Interviewer: How does a nanobody grip a helical surface where leucines and aromatic rings lie among acidic side chains? That is the problem posed by this DUF1129 family protein from Bacillaceae.

The target sequence is: MNAKDLIQLNNEKRKQLNQHNEEYYSKMLIYIRSHLTLSEQQSEELLMELLDHLLEAQNKGKTAEEVFGEDPKEYCDELIRQLPKEKRMSAAFLSVT

The starting nanobody is: QVQLQESGGGLVQAGGSLRLSCAASGSILPLYDVDWDRQAPGKQRELVATITSGGSTNYADSVKGRFTISRDNAKNTVYLQMNSLKPEDTAVYYCNAIFRFPRGFSRDYWGQGTQVTVSS

Designer: It has to cover greasy patches while accommodating the charges beside them. All structures and binding effects here are computed, not measured. Numbering runs sequentially along each chain, without an antibody scheme. Mutated residues are always the nanobody's, and the partners they touch are the target's.

Interviewer: In CDR3, Arg100 hydrogen-bonds through its backbone to the target's Gln82, and Arg103 rests on Tyr75. Does R100N/R103V weaken binding?

Designer: Yes, it is predicted to. Asn100 and Val103 keep those contacts, so the cost may lie in removing positive charge near an acidic surface. Neither mutation can be blamed individually.

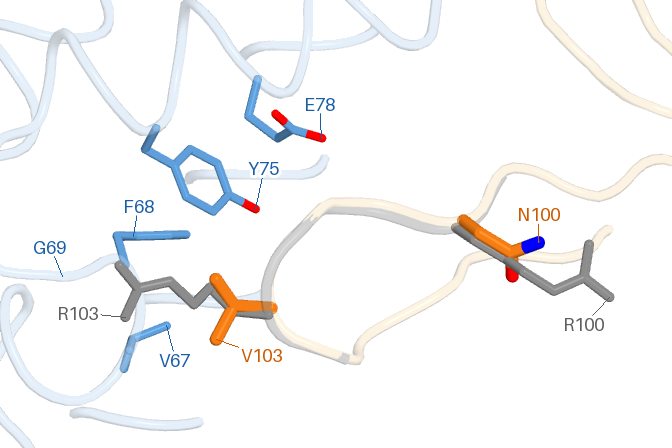
R100N/R103V near target Phe68, Tyr75 and Glu78, with old side chains gray, new ones orange and target residues blue, as in every close-up. Only one of the repeated predictions is pictured each time, with dashes for its possible hydrogen bonds; some don't hold up in repeat predictions, and the text doesn't count them.

Interviewer: Compare R100K, at that same Gln82 contact, with the starting design. Which binds more tightly?

Designer: Neither; the predictions look equivalent. Lysine keeps the charge and the backbone bond, which probably explains the tolerance. The nanobody's Arg103 also reaches Phe68.

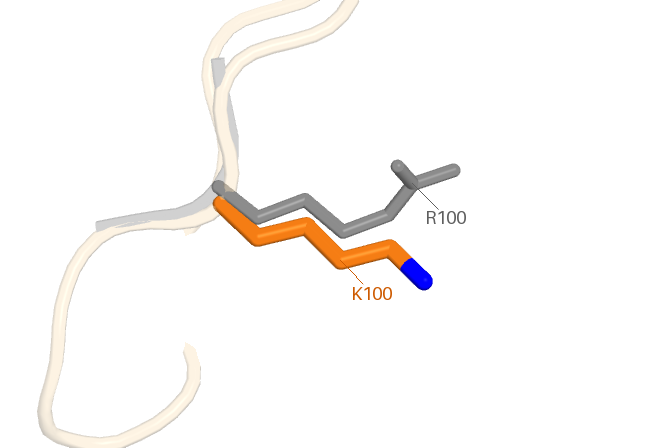
R100K, with no target residue close enough to draw.

Interviewer: Ser27 in CDR1 touches Gln41 and makes backbone hydrogen bonds with Gln42 and Glu45. Tyr109 in CDR3 hydrogen-bonds to Glu49. With S27R/Y109D, which way would binding move?

Designer: Probably nowhere; the prediction stays flat. In a shifted pose, Arg27 forms salt bridges with Glu49 and Asp52 but approaches the positive Lys13, while Asp109 has no lasting partner. Gains and losses may cancel.

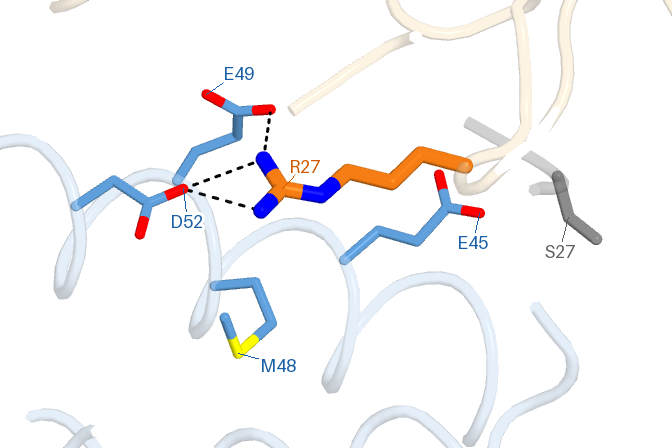
S27R near target Glu49 and Asp52, with the old binder laid onto the new pose.

Interviewer: Ser53 in CDR2 sits against the target's Pro84. Should I expect S53K to boost binding?

Designer: No, expect no change. Lys53 leans on Leu83 as the pose shifts. It finds no acidic partner, which may be why the charge adds nothing.

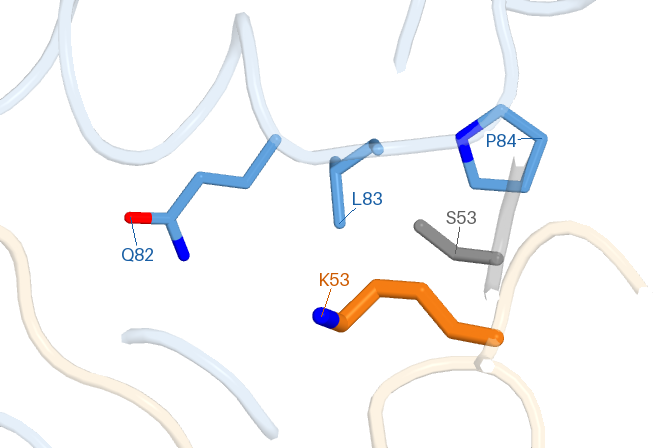
S53K beside target Gln82, Leu83 and Pro84.

Interviewer: Next to Arg100 and its Gln82 bond, Phe101 lies against Leu46, Glu49, Leu50 and Leu79. Does R100F/F101M weaken binding?

Designer: Yes, according to the prediction. Phe100 retains the backbone bond, but Met101 touches only Leu50 and His53. A flexible chain may cover the leucines less well than a ring, though losing the arginine could also matter.

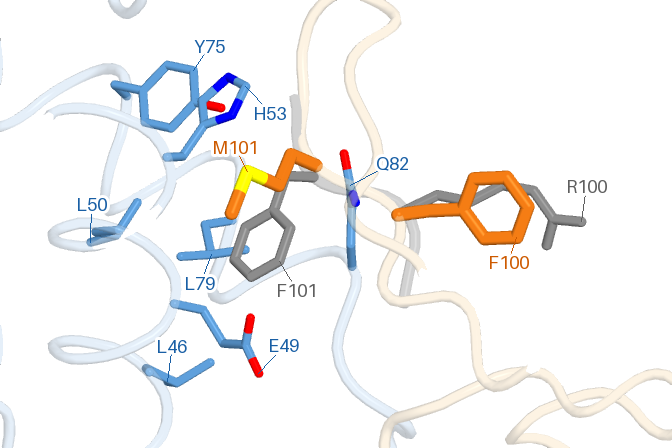
R100F/F101M with target Leu46, Leu50, His53, Leu79 and Gln82.

Interviewer: Ile28 in CDR1 contacts Glu45 and Leu46, with a backbone bond to Glu45, and Arg103 lies on Tyr75. Which binds more tightly, I28K/R103W or the starting design?

Designer: The starting design, as modelled. The mutant docks differently, with Lys28 pairing with Glu74 and Trp103 against Leu46, Glu49 and Leu83. After such a rearrangement, I cannot separate the two effects.

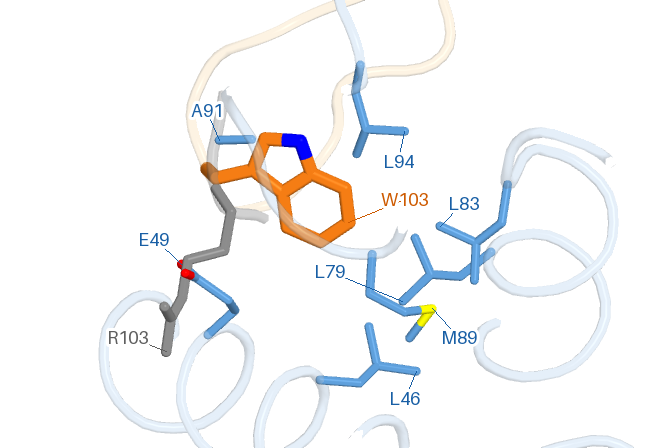
R103W near target Leu46, Glu49 and Leu83, with the old binder laid onto the new pose.

Interviewer: Phe105 in CDR3 leans on the target's His53. If it becomes leucine, F105L, where does binding go?

Designer: Downward, the prediction says. Leu105 still touches His53, but the nanobody's Phe101 loses Leu46 and Leu79. The larger ring may help position the loop.

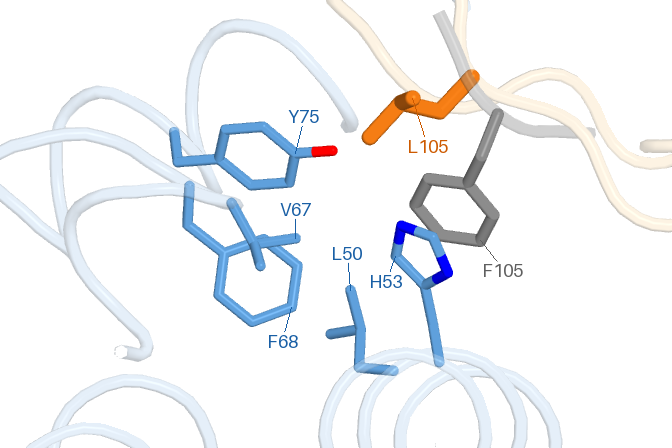
F105L near target Leu50, His53 and Phe68.

Interviewer: Leu31 in CDR1 touches Leu38 and Leu83. Pro102 in CDR3 nestles among Tyr75, Glu78, Leu79 and Gln82, with a backbone bond to Tyr75. Should L31T/P102I boost binding?

Designer: No, expect a steep decline. No reliable pose emerges, so there are no new contacts to read. Losing either leucine's greasy surface or proline's rigidity could be responsible.

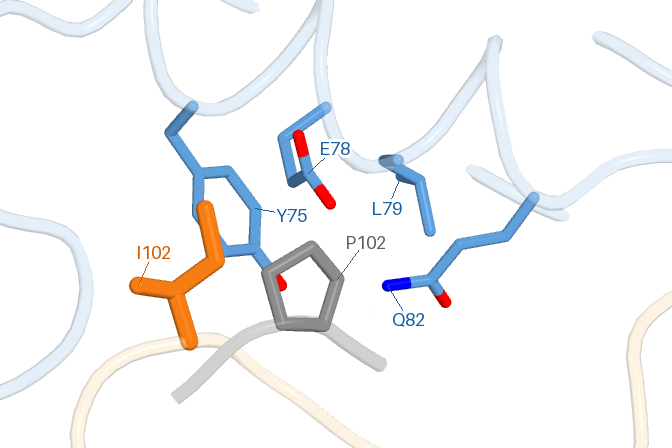
P102I with target Tyr75, Glu78, Leu79 and Gln82.

Interviewer: Arg103 still rests on Tyr75. Does R103P weaken binding?

Designer: Yes, the predicted loss is large. Pro103 makes no stable contact, the pose shifts, and the nanobody's Phe101 leaves Leu46 and Leu79. Proline removes the long cationic chain and probably distorts the loop too.

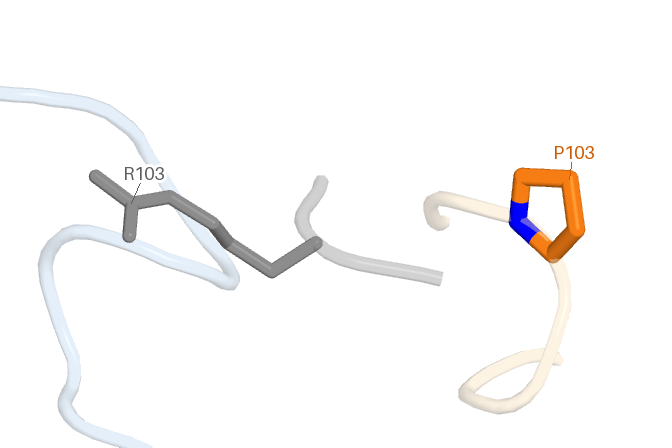
R103P, with the old binder laid onto the new pose and no target residue close enough to draw.

Interviewer: Pro102 occupies its niche by Tyr75, while Arg107 in CDR3 forms salt bridges with Glu49 and Glu56. How does P102T/R107H compare with the starting design?

Designer: The starting design is predicted to bind more tightly. The pose shifts, taking Thr102 to His53, Val67 and Phe68. His107 touches His53 and hydrogen-bonds to Glu56, but being mostly neutral, it is probably a poor substitute for arginine. Either mutation could contribute.

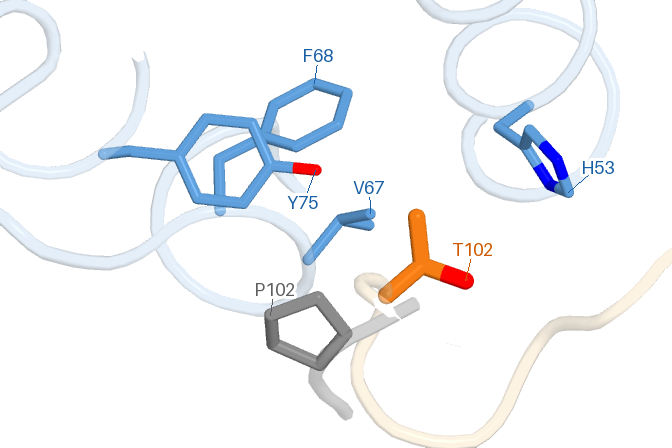
P102T near target His53, Val67 and Phe68, with the old binder laid onto the new pose.

Interviewer: Back at Ile28, against Glu45 and Leu46, which way would I28K alone move binding?

Designer: Upward, most likely, and this becomes the best design so far. Lys28 keeps the backbone bond to Glu45 and lies along Gln41 and Glu45. No salt bridge appears, but a positive chain plausibly suits these polar, acidic surroundings. The nanobody's Leu31 gains Glu45, and its Tyr32 gains Glu49. In hindsight, Trp103 looks like the liability in I28K/R103W.

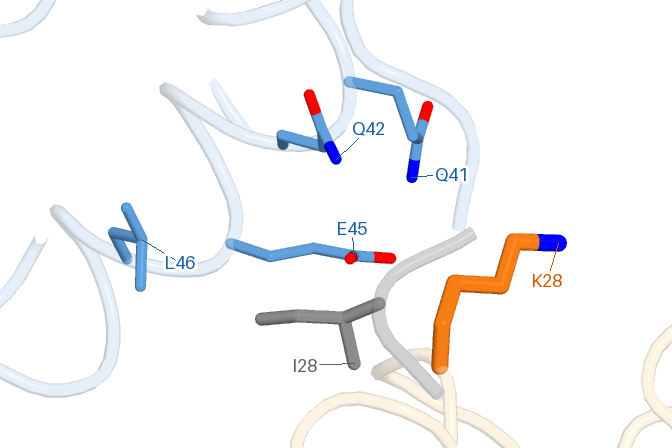
I28K beside target Gln41, Gln42, Glu45 and Leu46.

Interviewer: With Lys28 carried forward, Phe101 sits against Glu49, Leu50 and His53. Should I expect a boost from F101E?

Designer: No, expect a decline. Glu101 trades that packing for a hydrogen bond to Tyr75. A carboxylate presumably fits badly between a leucine and another acid.

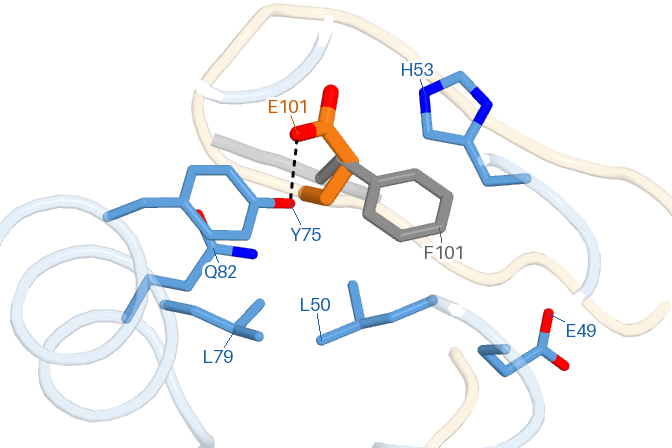
F101E near target Glu49, Leu50, His53 and Tyr75.

Interviewer: Arg103 now lies on Tyr75, pairs with Glu78 and hydrogen-bonds to the backbone of Phe68. Tyr109 touches and hydrogen-bonds to Glu49. Does R103Y/Y109I weaken binding?

Designer: Yes, severely in the prediction, leaving no trustworthy pose. Tyrosine cannot form a salt bridge and isoleucine's side chain cannot hydrogen-bond, so both are plausible causes.

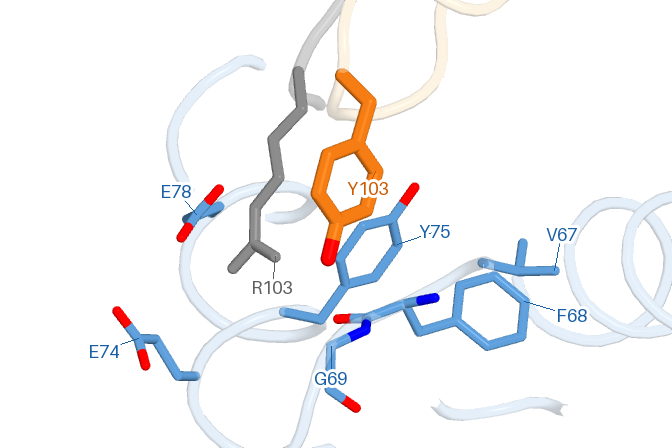
R103Y near target Phe68, Tyr75 and Glu78, with the mutant laid onto the earlier design's pose.

Interviewer: Take Y109R by itself, at that Glu49 contact. Does it or the best design so far bind more tightly?

Designer: Neither; they are modelled as about equal. Arg109 forms salt bridges with Glu49 and Asp52, apparently an even trade for tyrosine's contacts. We keep Tyr109.

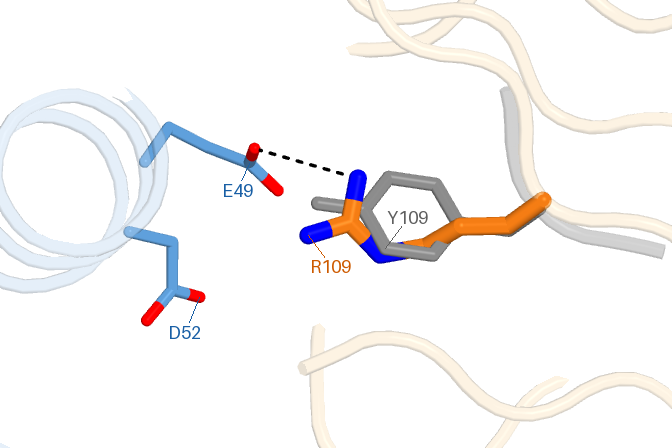
Y109R beside target Glu49 and Asp52.

Interviewer: Ser53 touches Pro84. Arg107 pairs with Glu49 and Glu56 and lies against Asp52 and His53. Where would S53A/R107L take binding?

Designer: Far downward, by prediction. The nanobody docks differently, with Ala53 lacking a steady contact and Leu107 against His53, Glu56 and Lys60. I suspect the lost salt bridges, since position 53 tolerated lysine, but this pair does not prove it.

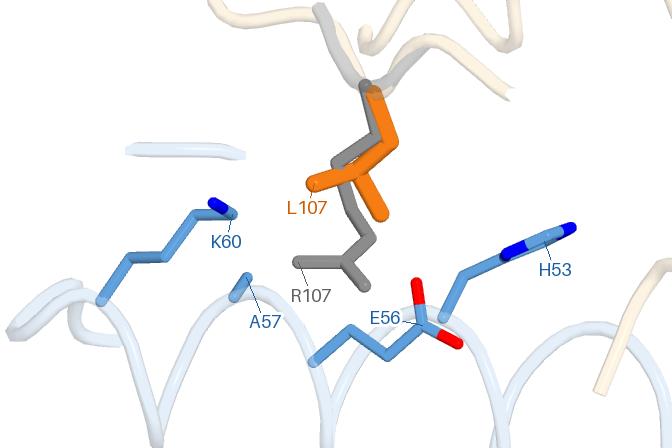
R107L near target His53, Glu56 and Lys60, with the old binder laid onto the new pose.

Interviewer: In CDR1, Ser27 now only grazes Glu45, and Pro30 touches Lys87. Should I expect S27R/P30F to boost binding?

Designer: Yes, a boost is predicted, and both mutations join Lys28 in the best design so far. Arg27 lies on Met48 and pairs with Glu49 and Asp52, despite the nearby Lys13. Phe30 spreads over Gln41, Gln42 and Glu45. Charge pairing and broader packing could both help.

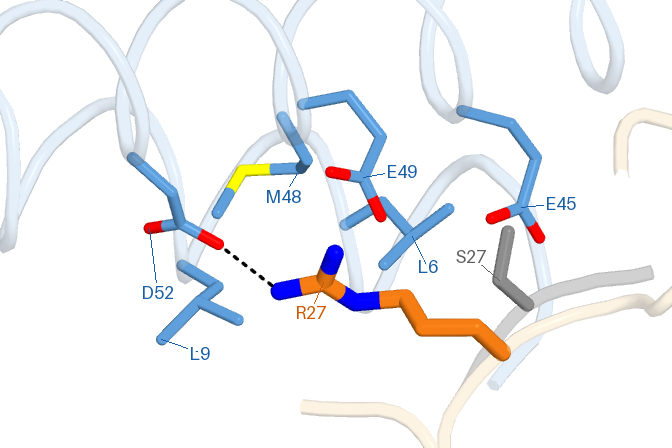
S27R near target Glu45, Met48, Glu49 and Asp52.

Interviewer: Phe101 still contacts Glu49, Leu50 and His53. Does F101R weaken binding?

Designer: Yes, the computed drop is large. Arg101 touches His53 and pairs with Glu56, but gives up Glu49 and Leu50, and the nanobody's Arg107 loses its bridge to Glu49. With either charge faring poorly, this spot seems to want a nonpolar ring.

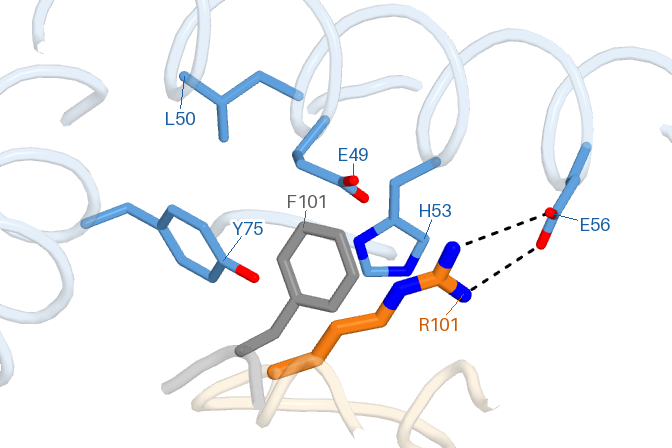
F101R near target Glu49, Leu50, His53 and Glu56.

Interviewer: Lys28 lies along Gln41 and Glu45, and Gly54 in CDR2 just brushes Pro84. Which binds more tightly, K28I/G54D or the best design so far?

Designer: The best design so far is predicted to. Ile28 keeps lysine's contacts and Asp54 settles against Pro84, while the nanobody's Phe30 loses Glu45. Those changes explain little, but both mutations make the nanobody more negative against an acidic target.

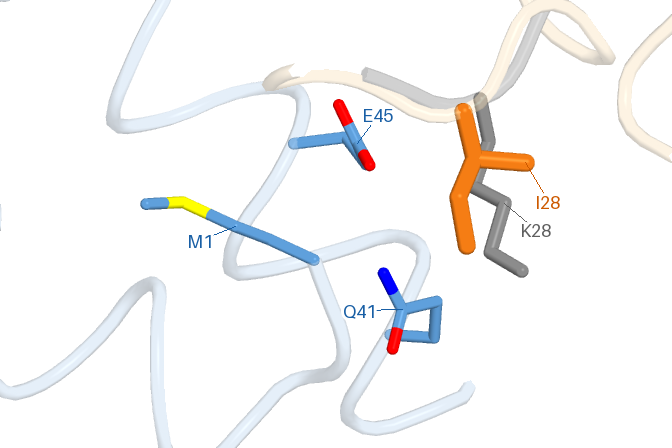
K28I near target Met1, Gln41 and Glu45.

Interviewer: Phe30 covers Gln41, Gln42 and Glu45. Which way would F30I move binding?

Designer: Downward, most likely. Ile30 leaves all of them and touches Lys87, as proline did. This suggests that the flat ring contributes something a branched aliphatic chain cannot.

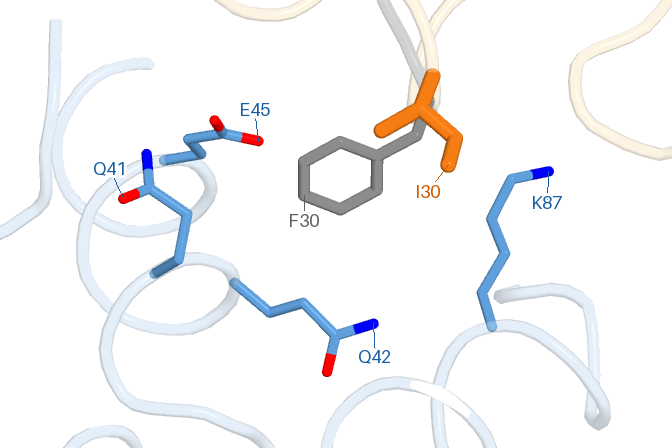
F30I with target Gln41, Gln42, Glu45 and Lys87.

Interviewer: Which design comes out best overall?

Designer: The one carrying S27R/I28K/P30F, all in CDR1. It is predicted to bind far better than the start, with a confidently modelled interface.

Its sequence is: QVQLQESGGGLVQAGGSLRLSCAASGRKLFLYDVDWDRQAPGKQRELVATITSGGSTNYADSVKGRFTISRDNAKNTVYLQMNSLKPEDTAVYYCNAIFRFPRGFSRDYWGQGTQVTVSS

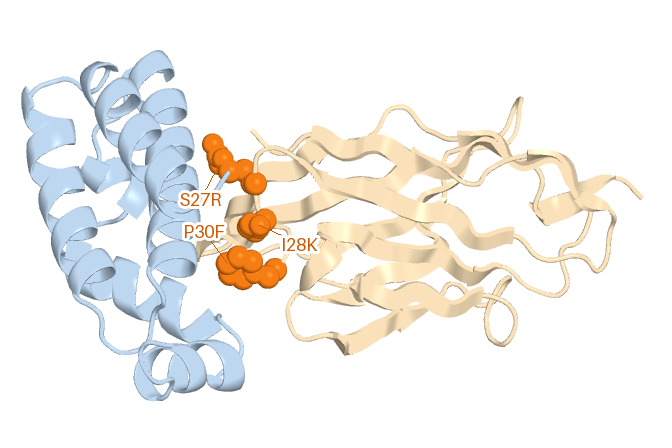
The final complex, with the target pale blue, the nanobody pale orange and the side chains that differ from the start as orange spheres.

Interviewer: So what does this target want from a binder?

Designer: The predictions favor positive side chains facing its acids and rings covering its exposed helices. In CDR1, that means Lys28 along Glu45, Phe30 over Gln41 and Gln42, and Arg27 reaching Glu49 and Asp52, although Arg27 is never assessed alone.

In CDR3, they favor keeping Phe101 against Leu50 and His53, Pro102 by Tyr75 and Leu79, Arg103 reaching Glu78, and Arg107 bridging Glu49 and Glu56. The evidence for Pro102 and Arg107 comes only from paired mutations. Phe105 also seems worth keeping, perhaps for loop shape. There is some freedom elsewhere, since the nanobody tolerates lysine at 53 or 100 and arginine at 109.

The predictions argue against charge at 101, proline at 103, smaller aliphatic replacements for Phe30 or Phe105, and stripping arginines from CDR3. Even on this acidic surface, a new salt bridge is not expected to help if it costs the packing that seats the loop.